# Designing a minibinder against a Streptomyces NTF2 family protein

A tyrosine on a target loop is the landmark of this site, offering a ring to pack against and a hydroxyl for hydrogen bonds. Nearby lie a hydrophobic patch and a charged rim. The target is a nuclear transport factor 2 (NTF2) family protein from an unclassified Streptomyces. Every structure and outcome here is computed, and no affinity is measured.

Target sequence: MKQSASSESARIVFASPARSGRIGTAIQREVRAPTACSEVAMSQHTHIPTRNQDVLNPTSLVQRYYRLVDERDISGLVSLFEPTAEYYRPGYEKLSGHADLENFYRAERVIESGRHTLSKIISEGREVAVHGTFDGVLRNGDKVAIRFADFFTTTSSGTFSLRETFFYTPLV

Starting binder, 79 residues: MSPQMKALLEKLKKFVAEMIELDPEFLQGIKERLDKFESMSYKERNDTLLKIFKEFKNNPSPFAKEGYAIAYAMIILAM

Structure prediction before any mutation:
Amino acid sequence: MKQSASSESARIVFASPARSGRIGTAIQREVRAPTACSEVAMSQHTHIPTRNQDVLNPTSLVQRYYRLVDERDISGLVSLFEPTAEYYRPGYEKLSGHADLENFYRAERVIESGRHTLSKIISEGREVAVHGTFDGVLRNGDKVAIRFADFFTTTSSGTFSLRETFFYTPLV
Amino acid sequence: MSPQMKALLEKLKKFVAEMIELDPEFLQGIKERLDKFESMSYKERNDTLLKIFKEFKNNPSPFAKEGYAIAYAMIILAM
Repeated sequence: MKQSASSESARIVFASPARSGRIGTAIQREVRAPTACSEVAMSQHTHIPTRNQDVLNPTSLVQRYYRLVDERDISGLVSLFEPTAEYYRPGYEKLSGHADLENFYRAERVIESGRHTLSKIISEGREVAVHGTFDGVLRNGDKVAIRFADFFTTTSSGTFSLRETFFYTPLV
Repeated sequence: MSPQMKALLEKLKKFVAEMIELDPEFLQGIKERLDKFESMSYKERNDTLLKIFKEFKNNPSPFAKEGYAIAYAMIILAM
């Protein structure tokens, strides 16, 4: 009896079946894997259009964010934020703007790689709330698994102006 | 440093001070790094946390489990 993943409701996978439109029909230019190592230029023009068109839908913009961060496409995920965007999270003072975000995602945080699984995503207007789990590998090789919540505010131009992250931990 | 990280740092420093007589060779180096923690940059803090976490994880003594748990909570904040 599998317990964890299987359970419920694959139905809750949310938009993973995604309703975004440009999926498989797209091309396949190059290969693309998040390459090894660093974000070596991720063959950017791979097949998935990393354009901002999906950002007109706040839910899709958030789903694109998590895909980009799991692919370790730091330039791509940072481009989803306004130049003046703010990110509040535990453990840090406020991060402001693209330079702070680039530095955080590329150098400061302790995560080497991982995957977000979204269990709930709720949108109203330009606000999006997310609950999910993250399973990752730390820069020292150890594994981590945690539940999280995120709140995003989007703009009429289809970008983020704010992200706030919260972690579930029983011993805080 | 955020208030939550500061609280965990103080908890880990207190734990180390309480246990240091059980294994001073192991805990003295950890104490020294924790005493300097607030003066470090975020990258230095996070590199230090990863090392301290691994050191507690690799120590088989029963007391090390509490140090491991506190260090893990700090890593969660640094994610």

The binder's helix 3 runs from the landmark, target Tyr92, to the rim of Arg139, Asn140 and Asp142. Helix 4 and the terminal Met79 meet the patch, which includes target Ile111, Leu138, Ile146 and Phe167. Each round mutates the best design so far and is judged against it. Residues numbered up to 79 below are the binder's, and higher numbers are the target's.

## Beside the contact surface

Q: Round 1 changes alanine 73 to serine, at a helix 4 position with no lasting target contact. What happens?

A: The variant comes out ahead in the prediction, and Ser73 is kept. It makes no stable contact either, but Leu77 now packs against target Gly91, while Lys54 loses its hydrogen bond to the Asn140 backbone. The benefit may be indirect, through how helix 4 settles.

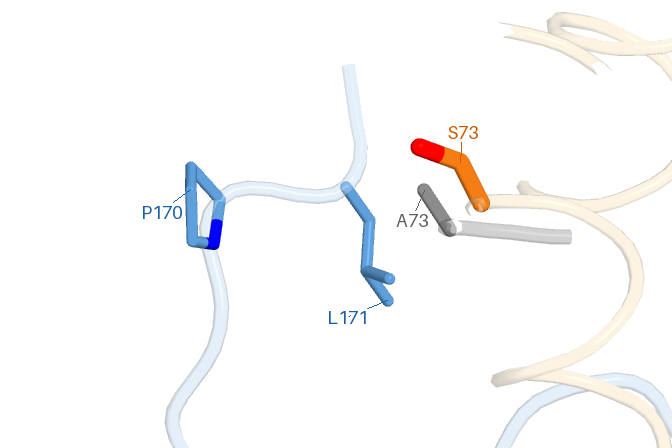
Alanine 73 to serine near target Pro170 and Leu171, with the old side chain gray, the new one orange and target residues blue. Throughout, dashed lines are the polar contacts of just the one model drawn; some don't hold up in repeat predictions, and the text doesn't count them.

Q: Arg45 in helix 3 has no regular partner on the target. How does round 2, arginine 45 to glutamine, fare?

A: It underperforms badly in silico and is dropped. Gln45 finds no partner either, so the contacts leave the loss unexplained.

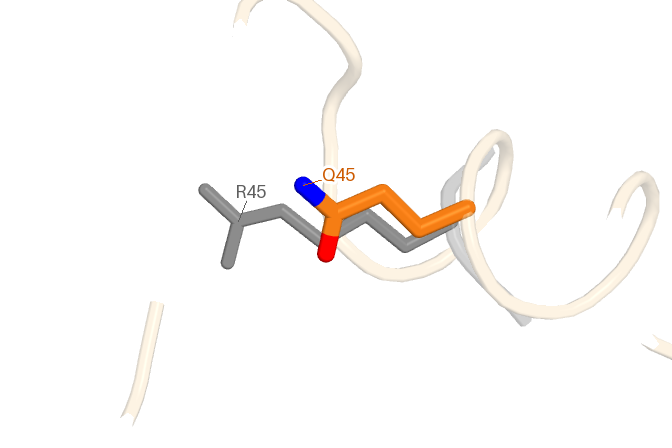
Arginine 45 to glutamine, with no target residue close enough to draw.

## Helix 3 and the charged rim

Q: Round 3 changes lysine 43 to leucine, aspartate 47 to asparagine, leucine 50 to aspartate and phenylalanine 53 to leucine. Lys43 touches target Ala107, Asp47 forms a salt bridge with Arg139, Leu50 rests on Val110, Leu138, Arg139 and Asn140, and Phe53 lies against Asp142. What follows?

A: The set is computed to be strongly unfavorable, and no reliable binding pose emerges. Removing a salt bridge and placing a charge against hydrophobic side chains are plausible causes, though neither is tested alone.

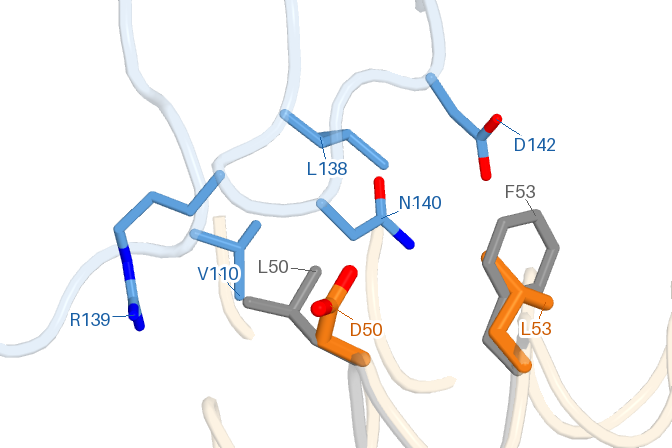
Leucine 50 to aspartate and phenylalanine 53 to leucine, laid onto the earlier pose beside target Val110, Leu138, Arg139, Asn140 and Asp142.

Q: Round 4 combines lysine 54 to methionine, proline 60 to aspartate, tyrosine 68 to arginine and tyrosine 72 to arginine. Lys54 pairs with target Asp142, Tyr72 grazes Val144 and Ala145, and the others make no lasting contact. What is the result?

A: The variant comes out behind in the prediction. Met54 packs on Asn140, while Arg72 takes up a salt bridge with Asp142 and bonds to the Lys143 backbone. The pose moves, and Lys57, Ile76 and Ala78 lose packing, which may outweigh the new bonds.

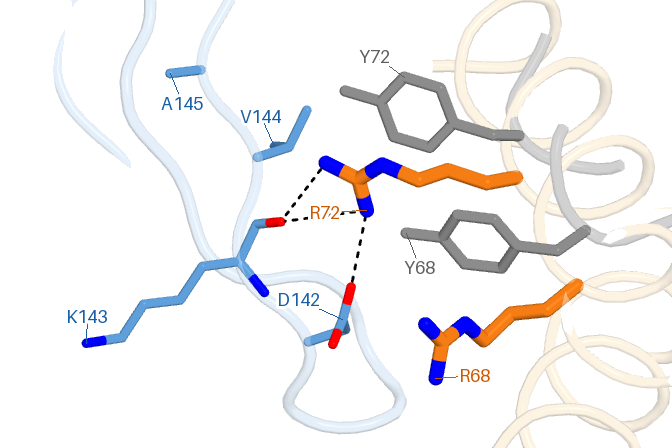
Tyrosines 68 and 72 to arginine, near target Asp142, Lys143, Val144 and Ala145.

## Outlying positions and the hydrophobic patch

Q: Glu21 in helix 1 does not engage the target. What does round 5, glutamate 21 to aspartate, do?

A: It underperforms in silico, with Asp21 also out of contact. Aspartate generally suits helices less well than glutamate, so the cost may lie within the binder.

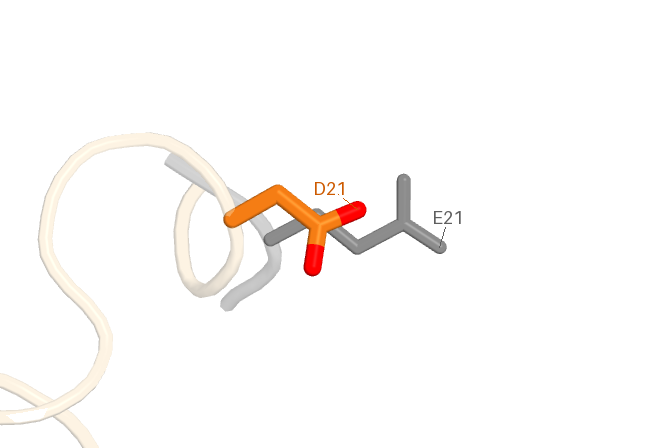
Glutamate 21 to aspartate, with no target residue within drawing range.

Q: Ile76 in helix 4 packs against target Ile146 and Phe167. How does isoleucine 76 to leucine fare in round 6?

A: The swap is computed to be unfavorable. Leu76 touches Thr169 instead of those partners, and Lys43 gains contact with Glu108. The two side chains are the same size, so isoleucine's branching probably fits the patch better.

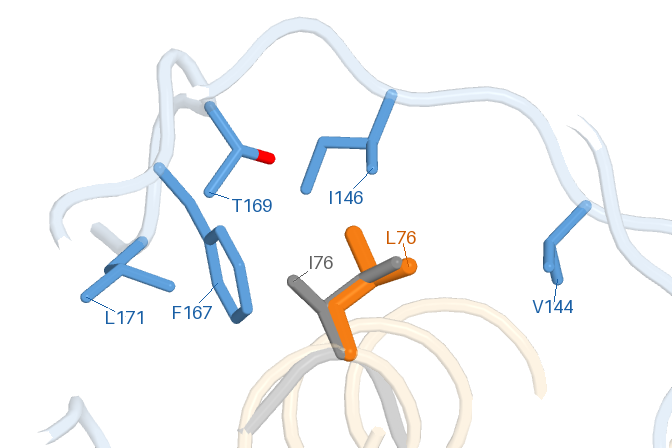
Isoleucine 76 to leucine among target Val144, Ile146, Phe167, Thr169 and Leu171.

Q: Round 7 changes lysine 51 to aspartate, at a helix 3 position without a steady partner. What comes of reversing the charge?

A: This design falls behind in the prediction. Asp51 gains no partner, and Leu77 loses its packing on target Gly91. How the mutation causes this is unclear.

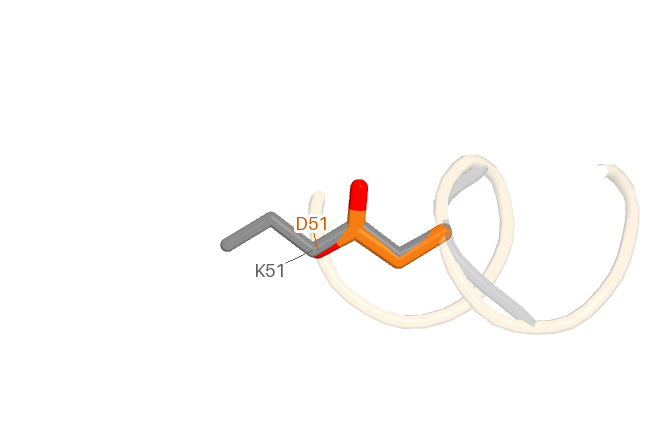
Lysine 51 to aspartate, with the old binder laid onto the new pose and no target residue near enough to draw.

## The rim and the loops around Tyr92

Q: Round 8 makes phenylalanine 53 to tryptophan, lysine 57 to phenylalanine and alanine 78 to arginine. Phe53 and Lys57 touch target Asp142, the lysine with a salt bridge, while Ala78 packs on Val110 and bonds to it backbone to backbone. What happens?

A: The variant underperforms by a wide margin in silico. Trp53 adds contact with Leu138 and Arg78 reaches Tyr92 and the Glu108 backbone, but Phe57 leaves the target and the pose shifts. The lost salt bridge or the added bulk could be responsible.

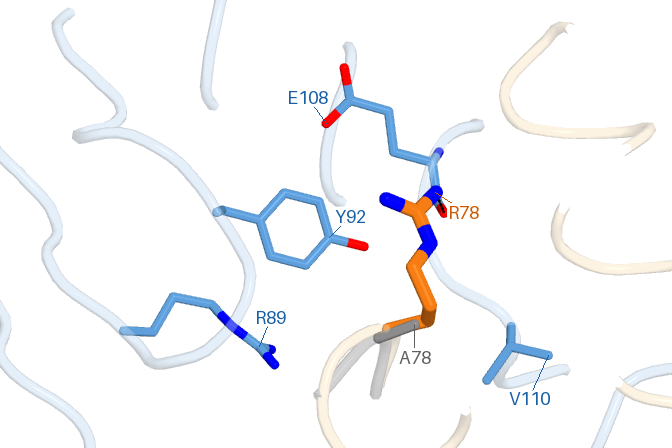
Alanine 78 to arginine beside target Arg89, Tyr92, Glu108 and Val110.

Q: Round 9 tries phenylalanine 53 to alanine, lysine 54 to arginine and leucine 77 to serine. Phe53 and Lys54 meet target Asp142, while Leu77 packs on Pro90 and Gly91 and bonds through its backbone to Arg89. How does it compare?

A: The prediction is about level, and the mutations are not kept. Ala53 only brushes Asn140, Arg54 retains the salt bridge and bonds to the Asn140 backbone, and Ser77 forms a backbone bond with Gly91. In the shifted pose, new hydrogen bonds, including those from Tyr68 and Tyr72, may offset lost packing.

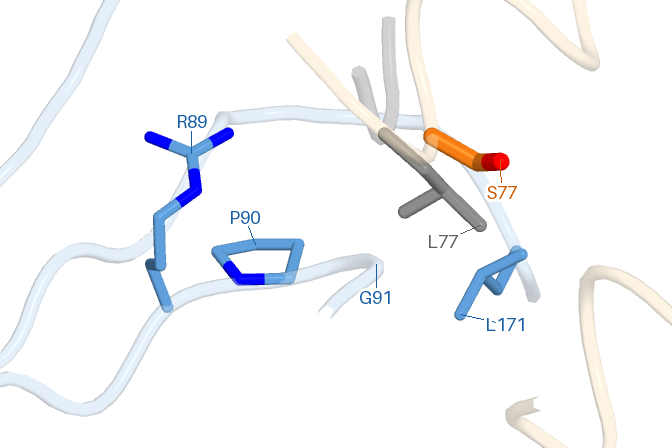
Leucine 77 to serine near target Arg89, Pro90, Gly91 and Leu171.

Q: Round 10 changes tyrosine 42 to arginine, serine 73 to alanine, alanine 78 to asparagine and methionine 79 to leucine. Tyr42 packs on target Tyr92 and Glu108 and bonds to the Glu93 backbone. Ser73 has no partner, Ala78 meets Val110, and Met79 touches Ile111, Phe134 and Val144. What is the outcome?

A: The combination comes out far behind in the prediction. The pose moves, Arg42 scarcely reaches Tyr92 and Glu108, Asn78 lacks the backbone bond to Val110, and Leu79 misses Val144. Lost aromatic packing may contribute, but the round also undoes the favorable Ser73.

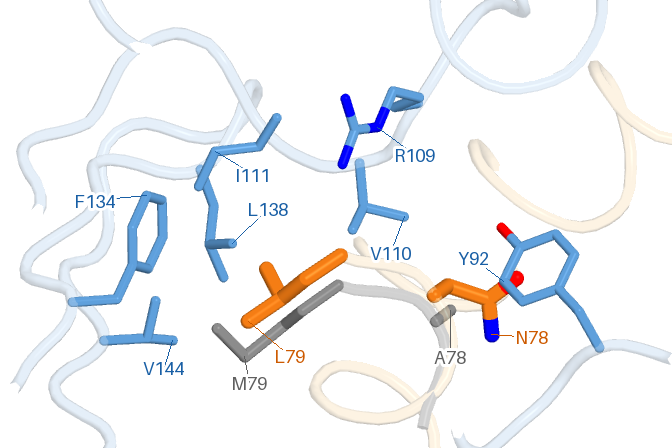
Methionine 79 to leucine and alanine 78 to asparagine, near target Tyr92, Val110, Ile111, Phe134 and Val144.

Q: Round 11 joins lysine 51 to aspartate, lysine 54 to glutamine and tyrosine 72 to lysine. Lys51 has no partner, Lys54 pairs with target Asp142, and Tyr72 skims Val144 and Ala145. How do they fare together?

A: They outperform the best design so far in silico, and all three carry forward. Gln54 hydrogen-bonds to Asn140, while Asp51 and Lys72 make no lasting contact. Glutamine's amide may suit this polar loop, but no mutation can take sole credit. Asp51, unfavorable alone, is tolerated in this company.

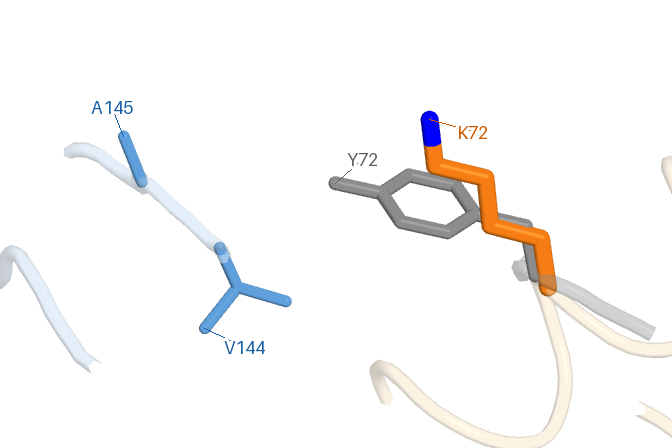
Tyrosine 72 to lysine beside target Val144 and Ala145.

## The chain ends and their surroundings

Q: Met79 now packs on target Ile111, Phe134, Val144, Ile146 and Phe167, with a backbone bond to Arg89. What does round 12, methionine 79 to leucine alone, do?

A: It is computed to be unfavorable. Leu79 keeps these contacts except Phe134, while Ala78 loses its backbone bond with Val110 and Asn46 its packing on Glu108. In this background, the longer, flexible methionine may settle in more easily.

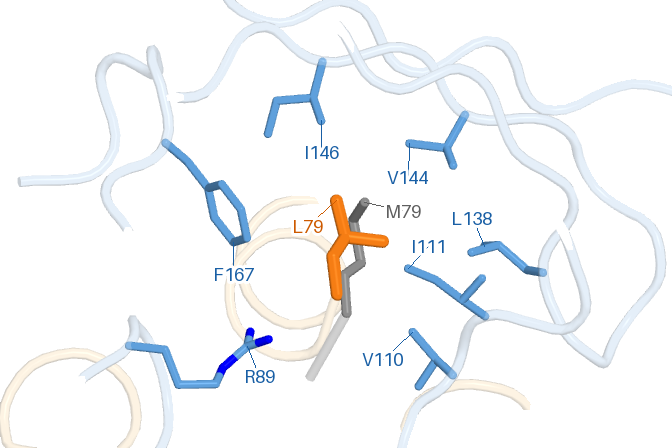
Methionine 79 to leucine among target Arg89, Ile111, Val144, Ile146 and Phe167.

Q: Round 13 combines glutamine 28 to lysine, arginine 45 to glutamine, phenylalanine 53 to glutamine and methionine 79 to leucine. Gln28 and Arg45 lack partners, Phe53 grazes target Leu138, Asn140 and Asp142, and Met79 sits in the patch. What results?

A: The variant comes out ahead in the prediction, and all four mutations are kept. Gln45 hydrogen-bonds to Tyr92, and Gln53 bonds to Asn140 and packs on Asp142. Tyr68 gains a bond to Asp142 and the Leu50 backbone one to Asn140, though Gln54 loses one there. Lys28 stays out of contact, and Leu79 holds only Ile111, Ile146 and Phe167. The polar gains may outweigh the reduced packing. Gln45 and Leu79 each underperform alone in earlier backgrounds, so context seems to matter.

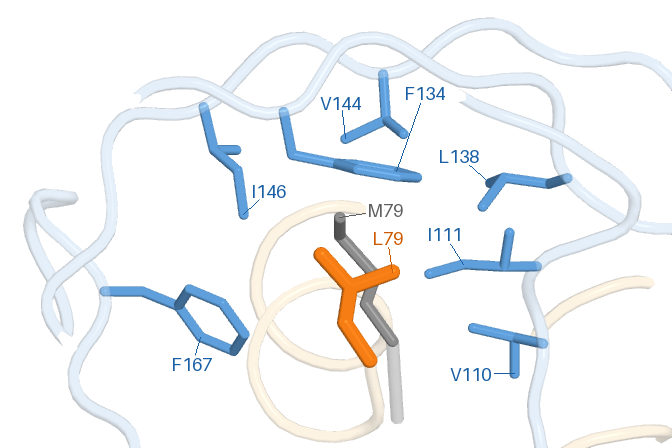
Methionine 79 to leucine, with target Ile111, Phe134, Val144, Ile146 and Phe167 nearby.

Q: Round 14 makes serine 2 to methionine, methionine 5 to tryptophan, aspartate 47 to glutamate and tyrosine 68 to asparagine. Ser2 bonds to the backbone of target Pro90 and Gly91, Met5 packs on Tyr92, Asp47 pairs with Arg139, and Tyr68 bonds to Asp142. What follows?

A: The set is computed to be highly unfavorable. Met2 only packs on Gly91, and Trp5, Glu47 and Asn68 all lose touch with the target. A new salt bridge from Lys72 to Asp142 apparently cannot make up for such widespread losses.

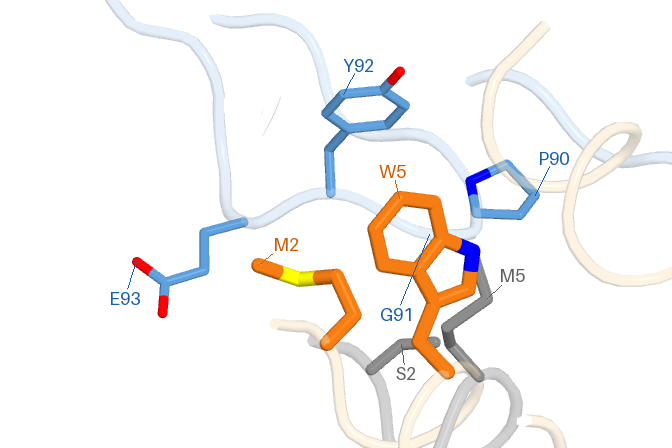
Serine 2 to methionine and methionine 5 to tryptophan, beside target Pro90, Gly91, Tyr92 and Glu93.

Q: Ile75 in helix 4 rests on target Leu138. How does round 15, isoleucine 75 to valine, fare?

A: It underperforms in silico. Val75 only grazes Val110 and Leu138, although Ala78 gains packing on Val110. Valine, one carbon shorter, probably cannot fill the space.

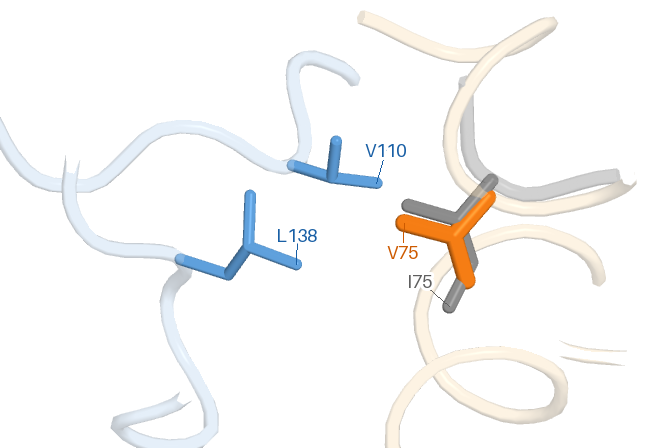
Isoleucine 75 to valine near target Val110 and Leu138.

## The whole interface

The best design overall comes from round 13, with a confidently modelled interface and a predicted standing far ahead of the start. It carries Lys28, Gln45, Asp51, Gln53, Gln54, Lys72, Ser73 and Leu79.

Final binder: MSPQMKALLEKLKKFVAEMIELDPEFLKGIKERLDKFESMSYKEQNDTLLDIQQEFKNNPSPFAKEGYAIAKSMIILAL

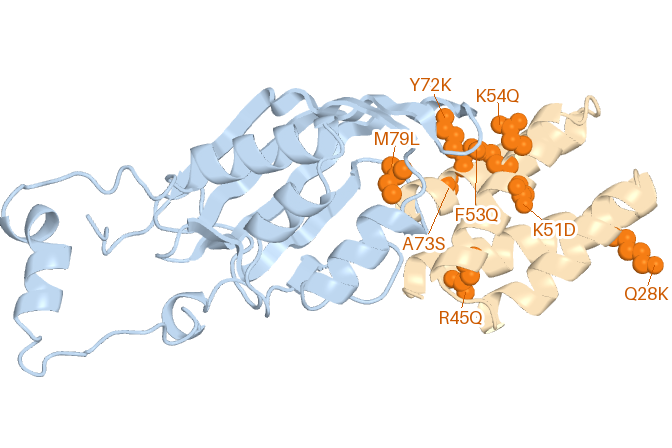
The final complex, with the target pale blue, the binder pale orange and side chains that differ from the start as orange spheres.

## What this target wants from a binder

The predictions favor well-fitted hydrophobic side chains on the patch: Ile75 against target Leu138, Ile76 against Ile146 and Phe167, and methionine or leucine at 79, depending on the background. Even conservative swaps at 75 and 76 are computed to be unfavorable.

Around target Tyr92, the favored design packs Met5 and Tyr42 and offers hydrogen bonds from Gln45 and Asn46, while the small, polar Ser2 holds the neighboring backbone. Along the rim, it sets a hydrophobic Leu50 against Val110 and Leu138, an acidic Asp47 against Arg139, glutamines at 53 and 54 against Asn140, and Lys57 and Tyr68 against Asp142. These preferences are less certain, because they rest on modelled contacts and grouped mutations.

The predictions caution against a charge at 50, larger side chains at 78, and giving up the salt bridges at 47 and 57, though each is tested only in combination. They also favor Ser73 over alanine and Glu21 over aspartate, so positions without target contacts should not be assumed free to change.